# Reading a nanobody interface, side chain by side chain

Our target is a tail assembly chaperone from Alphaproteobacteria.

Here is its sequence: MSNKVKGKIDFDVDGETYTLQFTANGFCELEAESGLTPGQFLKRLEDRGDEDLSFKDVRLLFWAGLQEHHEDLTQRDAGRLITDIGGIVVALEKLGEAVNLSMPDAPKGGKGKAGKKPAKRTQTGRRSSKAG

And here is the starting nanobody: EVQLVESGGGLVQPGGSLRLSCAASGFFFALFTMSWVRQAPGKGLEWIGRIDSLGSTDYNPSLQSLVTISRDNSKNTLYLQMNSLRAEDTATYYCARDIVSKNTFDYWGQGTTVTVSS

Here is the predicted structure of the unmutated complex.
């Protein structure tokens, strides 16, 4: 289950726990560093075209999400963490989760199943455990 | 507010082809890995494959020759192309937001039904 109290996403690197959470403070830091409102920044990241992902933008967003709980981390530290958690796709996943949790309303799927436990890729109908 | 809405299902003859779409809203679609999953009548869920935020795909080996997953981030849309359809491909097809690091799907669509019959 990925529902988190207060919109926090925790992850571990080498026995240390880091917390990703987008708050007003983190968004202010993002705006100060990028010159864009948070909405403009996220739209630019989303509308990057088919070819170009800006690793600088991903690192900056990751760093901004760490500021509430890890104000001493630099942007270079955030870059190292991205590598340590498994690379850019994992970082984007955690960023998407953290941004999604900062939304005002609870998520709703369409008329289908919401919050259903994942199936294994080659098996049928089985829930998997969640990390907290 | 997260919504996933599948479409494109229907009746198709054996040997035919079909492209399913999944319209996403309420989240930053481009940041997430997306999966297709199906459920045949009376059966459990079967994972079809996924496409990650960089466009890289990974498929259920038993289906790999029959399916292609793609995405269009500018339209917030996920696609499933299916070819050489057989009666056993009759199922409800769901798109799902895939949290790869947790091996979980946290949101699912309502599904679209594909019936392969002659």
């Amino acid at each position: 289950m990925s529902n988190k109290v207060k919109g926090k996403i925790d992850f571990d690197v080498d026995g240390e726990t880091y917390t990703l959470q987008f708050t007003a403070n983190g968004f202010c830091e993002l705006e100060a560093e990028s010159g864009l409102t948070p909405g403009q920044f996220l739209k630019r990241l989303e509308d990057r075209g088919d070819e170009d992902l800006s690793f600088k933008d991903v690192r900056l967003l990751f760093w901004a999400g760490l500021q509430e709980h890890h104000e001493d981390l630099t942007q270079r530290d955030a870059g190292r963490l991205i590598t340590d958690i498994g690379g850019i796709v994992v970082a984007l996943e955690k960023l998407g989760e953290a941004v999604n949790l900062s939304m005002p309303d609870a998520p709703k799927g369409g008329k289908g199943k919401a919050g259903k436990k994942p199936a294994k890729r080659t098996q049928t109908g089985r829930r998997s455990s969640k990390a907290g | 507010e997260v919504q996933l809405v599948e479409s494109g299902g229907g009746l198709v003859q054996p040997g035919g082809s079909l492209r399913l779409s999944c319209a996403a809203s309420g989240f930053f679609f481009a940041l997430f890995t997306m999966s297709w999953v199906r459920q045949a009548p009376g059966k459990g869920l079967e994972w079809i494959g996924r496409i990650d935020s960089l466009g890289s795909t990974d498929y259920n080996p038993s289906l790999q020759s029959l399916v292609t997953i793609s995405r269009d981030n500018s339209k917030n849309t996920l696609y499933l192309q299916m070819n050489s359809l057989r009666a056993e491909d009759t199922a409800t097809y769901y798109c799902a937001r895939d949290i790869v690091s947790k091996n979980t799907f946290d949101y699912w669509g309502q599904g679209t039904t594909v019936t392969v019959s002659s």

Every structure and binding outcome we discuss is predicted by computation, and none is measured.

## The leucine patch and the charged surfaces

We begin with Leu31Phe and Arg50Asp, numbering sequentially along each chain. According to the prediction, this variant binds the target far better than the starting design.

The binder's Leu31 touches target Leu45 and Gly96. The larger phenylalanine keeps both and also reaches Leu61, Leu92 and Leu95, apparently filling a hydrophobic patch. Meanwhile, binder position 50 trades a like-charge encounter with target Arg121 for a salt bridge to Lys120. The pose shifts, and the framework gains contacts too. We cannot divide the credit, and we carry both mutations forward.

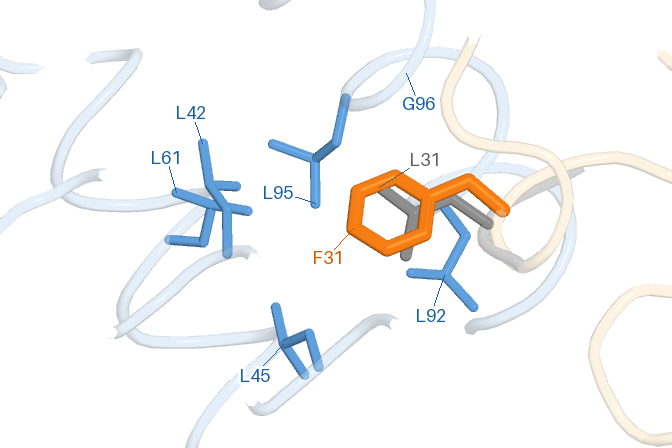
Leu31Phe among target Leu45, Leu61, Leu92 and Leu95, with the old side chain gray, the new one orange and target residues blue. Dashes in these pictures mark polar contacts in a single prediction; the description keeps to bonds found in a majority of the models.

Now take Ile99Arg with Ser101Arg. As far as predicted binding goes, the pair is detrimental relative to the best design so far.

The binder's Arg99 forms salt bridges with target Glu93 and Glu97. But Arg101 gives up the serine's hydrogen bonds to Glu93 and sits near the target's positive Lys94. Those costs may outweigh the new bridges.

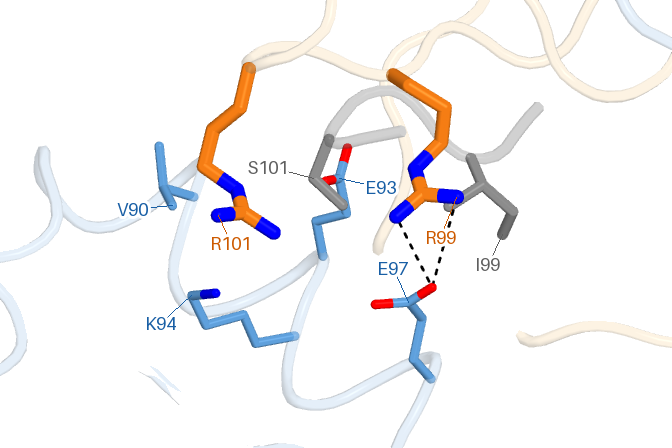
Ile99Arg and Ser101Arg beside target Val90, Glu93, Lys94 and Glu97.

## Around CDR2

Our next step combines Ser53Met and Asp58Trp. This binder is expected to bind far less avidly than the best design so far.

Methionine lies against target Val89 and Leu92, but the serine's backbone hydrogen bond to Arg48 is gone. Tryptophan rests on target Arg127, where the aspartate had a salt bridge with Arg121. The added packing seems a poor exchange for two polar interactions.

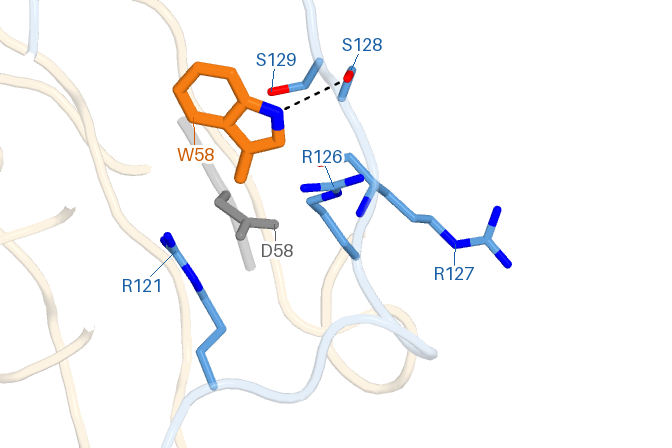
Asp58Trp with target Arg121, Arg126 and Arg127.

What about Asp52Phe with Ser53Val? After these mutations, the binder shows a large predicted loss in affinity relative to the best design so far.

The binder's Asp52 sits against target Val89, whereas phenylalanine finds no stable partner. Valine keeps the backbone bond to target Arg48 and adds contact with Val89 and Leu92. The pose moves and binder Leu54 loses Val89, so perhaps this loop has little room for bulk.

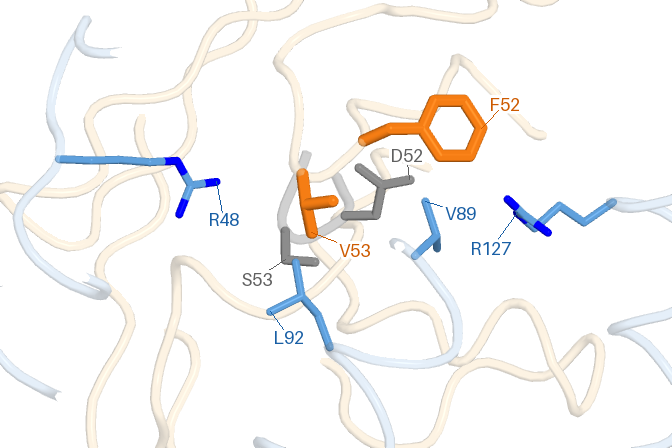
Asp52Phe and Ser53Val with target Arg48, Val89 and Leu92.

## CDR1, CDR3 and the target's basic tail

We turn to Ala30His and Phe31Tyr. According to the prediction, this variant binds far worse than the best design so far.

Beforehand, binder Ala30 touches target Glu46, and Phe31 occupies the leucine patch. Afterwards, the binder cannot be placed reliably, so we have no new contacts to read. Polar groups may be unwelcome around that patch, but this is conjecture.

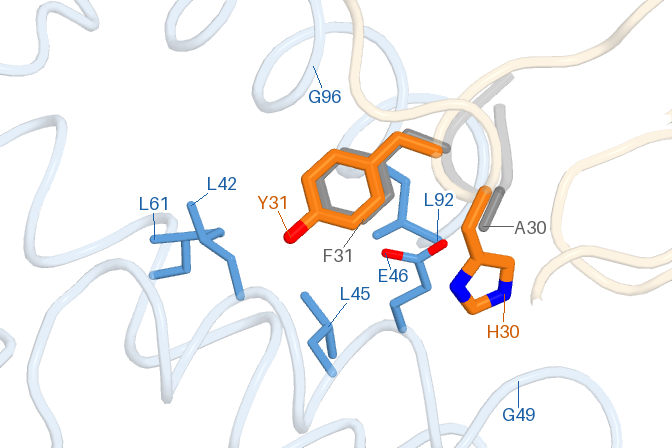
Ala30His and Phe31Tyr with target Leu45, Glu46, Leu61 and Leu92.

Next come Asp98Arg and Ser101Arg. For modelled binding, the combination is detrimental.

The binder's Asp98 bridges to Lys117 and Lys120 in the target's basic tail, and arginine replaces that attraction with a like charge beside Lys120. Binder Arg101 does pair with target Glu93 and Glu97 this time, but it again has Lys94 for a neighbor. Repulsion at either site could contribute.

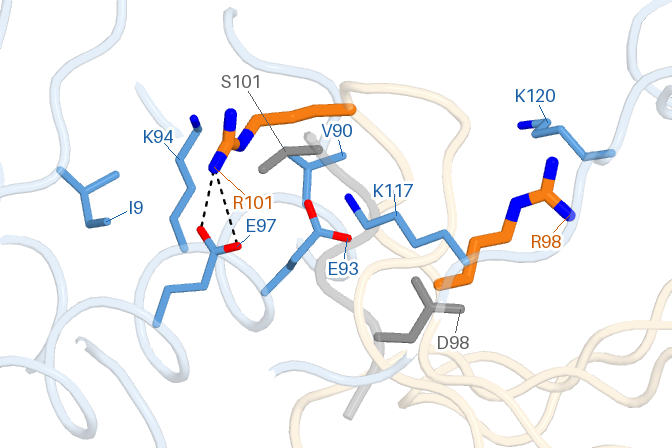
Asp98Arg and Ser101Arg with target Glu93, Lys94, Glu97, Lys117 and Lys120.

Now we pair Phe31Tyr with Thr104Glu. The resulting binder is predicted to bind less avidly than the best design so far.

Tyrosine stays in the patch but loses target Leu61, as we might expect if its hydroxyl is awkward to bury. Binder Thr104 donates or accepts a hydrogen bond at the backbone of target Gly115, while glutamate merely grazes Lys117. Both tyrosine variants fall behind, though neither tests that mutation alone.

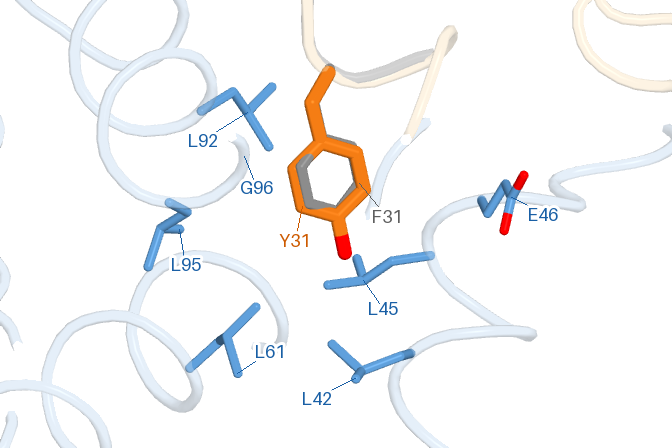
Phe31Tyr among target Leu45, Leu61, Leu92 and Leu95.

Consider Asp50Arg together with Ser101Arg. After this step, we see a computed loss in affinity against the best design so far.

Restoring the binder's original Arg50 removes the bridge to target Lys120 and puts positive charge back near Arg121. Framework Trp47 loses its contact with Lys120 as well. Binder Arg101 reaches target Glu93 and Glu97 but remains near Lys94. Once more, mismatched charge is a plausible explanation.

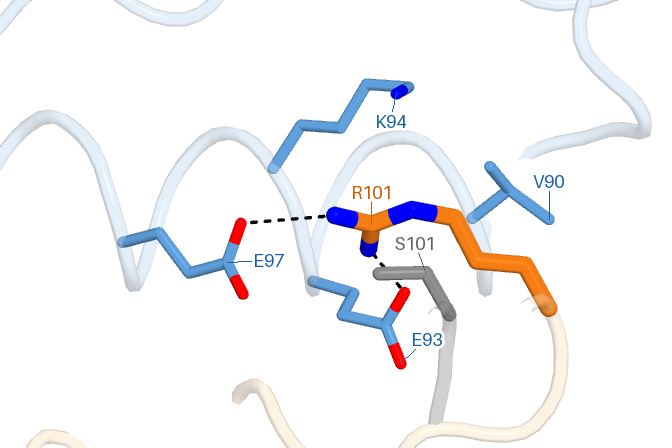
Ser101Arg beside target Val90, Glu93, Lys94 and Glu97.

Here the mutations are Phe27Leu and Asn103Arg. The prediction has this variant binding far worse than the best design so far.

Binder position 27 only brushes the target near Glu46, before and after. Position 103 goes from skimming target Lys117 to skimming Arg121. The pose shifts and binder Trp47 leaves target Lys120, but these contacts do not really explain so large a drop.

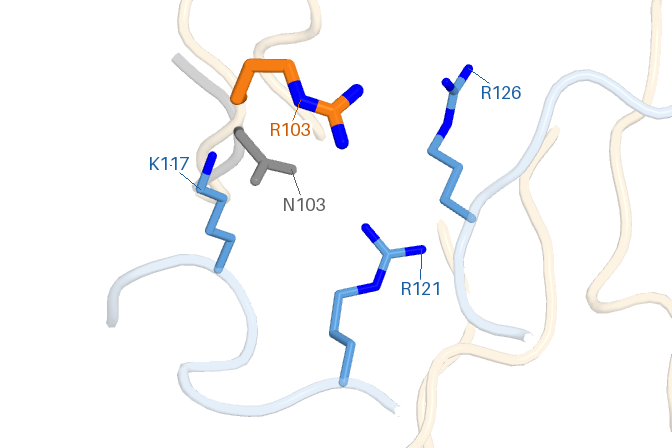
Asn103Arg with target Lys117, Arg121 and Arg126.

Then we have Asp98Ala with Phe105Asp. As far as predicted binding goes, the pair is roughly neutral, and we keep the best design so far.

Alanine gives up the bridges to target Lys117 and Lys120. Replacing the binder's Phe105 costs a backbone bond with target Gly115 and packing against Lys117 and Pro118. In the shifted pose, however, the new aspartate bridges to target Arg121. Moving the negative charge may compensate for those losses.

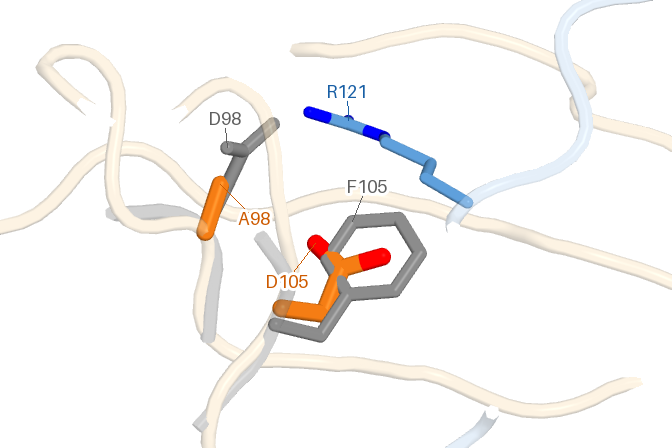
Asp98Ala and Phe105Asp near target Arg121, with the old binder laid onto the new pose.

## Along the helices bearing Glu46, Glu93 and Glu97

Let us look at Phe32Trp and Ser53Thr. This binder is expected to hold the target far less avidly than the best design so far.

Tryptophan keeps the phenylalanine's contacts with target Gly96 and Glu97 and adds Glu93. Threonine keeps the backbone bond to target Arg48 and touches Leu92. The contacts offer no clear explanation, although we notice that binder Ser53 has again been replaced by something larger.

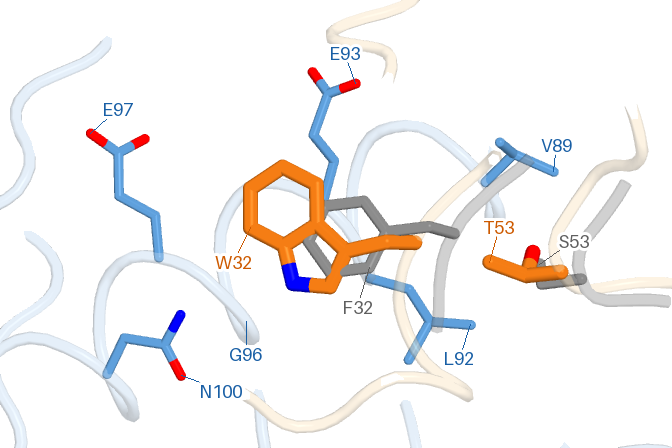
Phe32Trp and Ser53Thr with target Leu92, Glu93, Gly96 and Glu97.

The following step brings Phe29His and Ile99His. With these, the binder shows a predicted loss in affinity relative to the best design so far.

Either side chain at binder position 29 scarcely reaches target Glu46. Binder His99 still lies against target Glu93 and even adds a hydrogen bond to Glu97. The cause is unclear, but an extra hydrogen bond is evidently no guarantee of improvement.

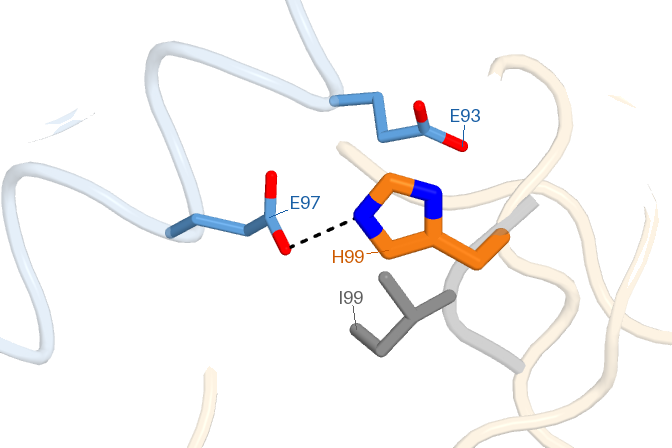
Ile99His beside target Glu93 and Glu97.

Now for Phe28Asp with Ser53Pro. According to the prediction, the variant binds far worse than the best design so far.

The binder's Phe28 touches target Leu42, Glu46, Val99 and Met103. Aspartate retains only Glu46, whose charge should repel it. Proline keeps the backbone bond to target Arg48 and meets Val89 and Leu92, while binder Leu54 loses Val89. Either mutation could be costly.

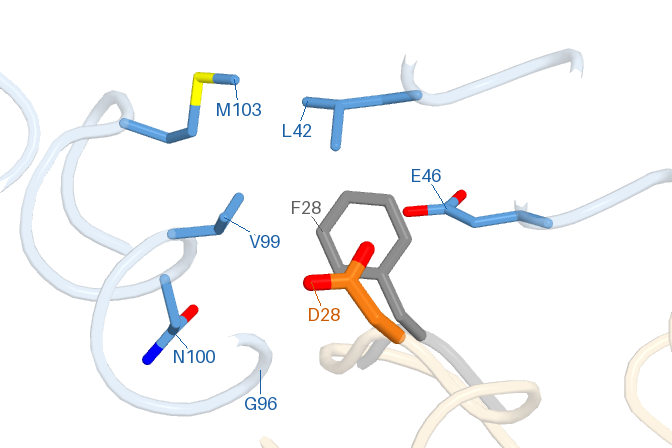
Phe28Asp with target Leu42, Glu46, Val99 and Met103.

We move to Phe28Arg with Asp52Asn. For predicted binding, the pair is beneficial, and it becomes our best design so far.

Arginine's long chain preserves packing against target Leu42, Glu46 and Val99, and its charged tip adds a salt bridge to Glu46. That seems well suited to a hydrophobic site with an acidic edge. Asparagine keeps the aspartate's contact with target Val89, and elsewhere binder Asp50 gains a bridge to target Arg121. Neither mutation is tested alone, and both go forward.

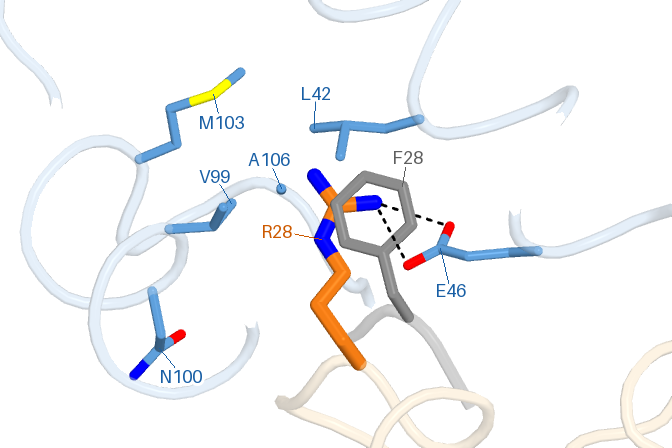
Phe28Arg with target Leu42, Glu46, Val99 and Met103.

## CDR2 and CDR3 between helix and tail

On that background we make Ser53Tyr and Asp98Gln. The binder is predicted to bind far less avidly than the best design so far.

Here the serine touches target Leu92, and tyrosine extends to Leu53, Ile88 and Val89 as well. Glutamine loses the aspartate's bridge to target Lys120, and in the shifted pose binder Asp50 loses target Arg121. A weaker hold on the tail, crowding in CDR2, or both may be responsible.

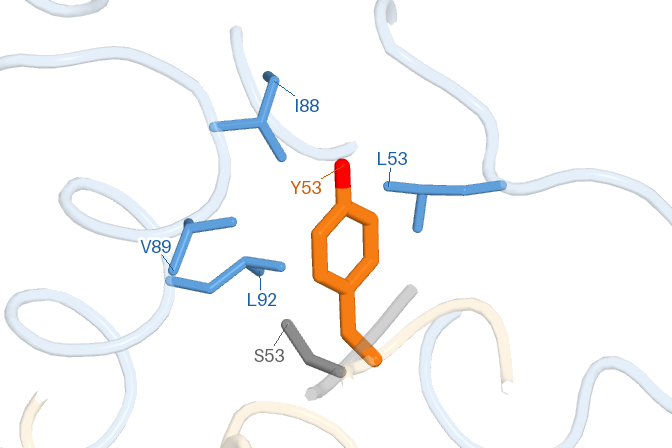
Ser53Tyr among target Leu53, Ile88, Val89 and Leu92.

Take Ile99Arg with Phe105Leu. After these mutations, computed affinity falls below that of the best design so far.

The binder adopts a different pose, with position 99 leaving target Glu93 to form a salt bridge with Glu46. Leucine keeps target Pro118 but loses the phenylalanine's packing and backbone bond with Lys117. The new bridge apparently does not repay the rearrangement.

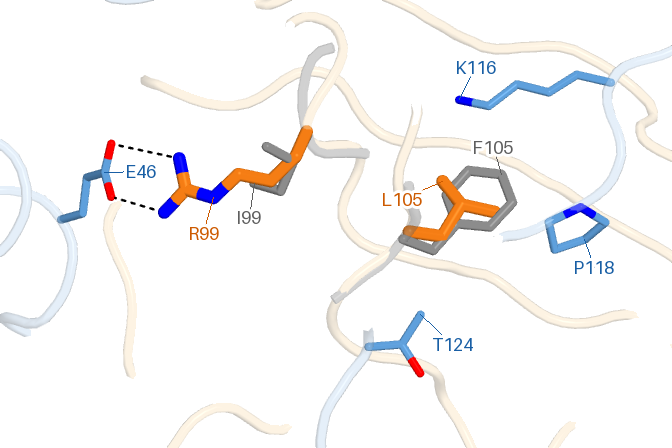
Ile99Arg and Phe105Leu with target Glu46, Lys116 and Pro118, with the old binder laid onto the new pose.

## The whole interface

Our best design overall carries Phe28Arg, Leu31Phe, Arg50Asp and Asp52Asn. Its interface is modelled with confidence, and it is predicted to bind far better than the start.

Here is its sequence: EVQLVESGGGLVQPGGSLRLSCAASGFRFAFFTMSWVRQAPGKGLEWIGDINSLGSTDYNPSLQSLVTISRDNSKNTLYLQMNSLRAEDTATYYCARDIVSKNTFDYWGQGTTVTVSS

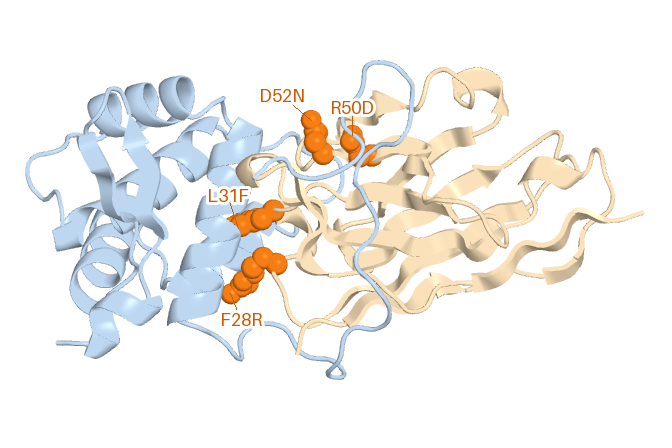
The final complex, with the target pale blue, the binder pale orange and side chains that differ from the start as orange spheres.

So what does this target want? On its helices, the predictions favor phenylalanine at binder position 31 for the leucine patch, and arginine at 28 for packing and pairing with target Glu46. In CDR2, they favor a compact Asn52 and a small Ser53 beside the hydrophobic Leu54. The binder's Phe32 and Ile99 lie against target Glu93, while its Val100 and Ser101 supply hydrogen bonds to that same glutamate.

For the basic tail, the predictions favor acidic side chains at binder positions 50, 58 and 98, facing target Lys120 and Arg121, though an acid at 105 may substitute for the one at 98. The binder's Phe105 and hydrophobic framework residues gather around target Pro118.

As for what to avoid, remember that our mutations all come in pairs. With that caution, the predictions disfavor arginine at binder positions 50, 98, 99 and 101, aspartate at 28, tyrosine at 31, and side chains larger than serine at 53.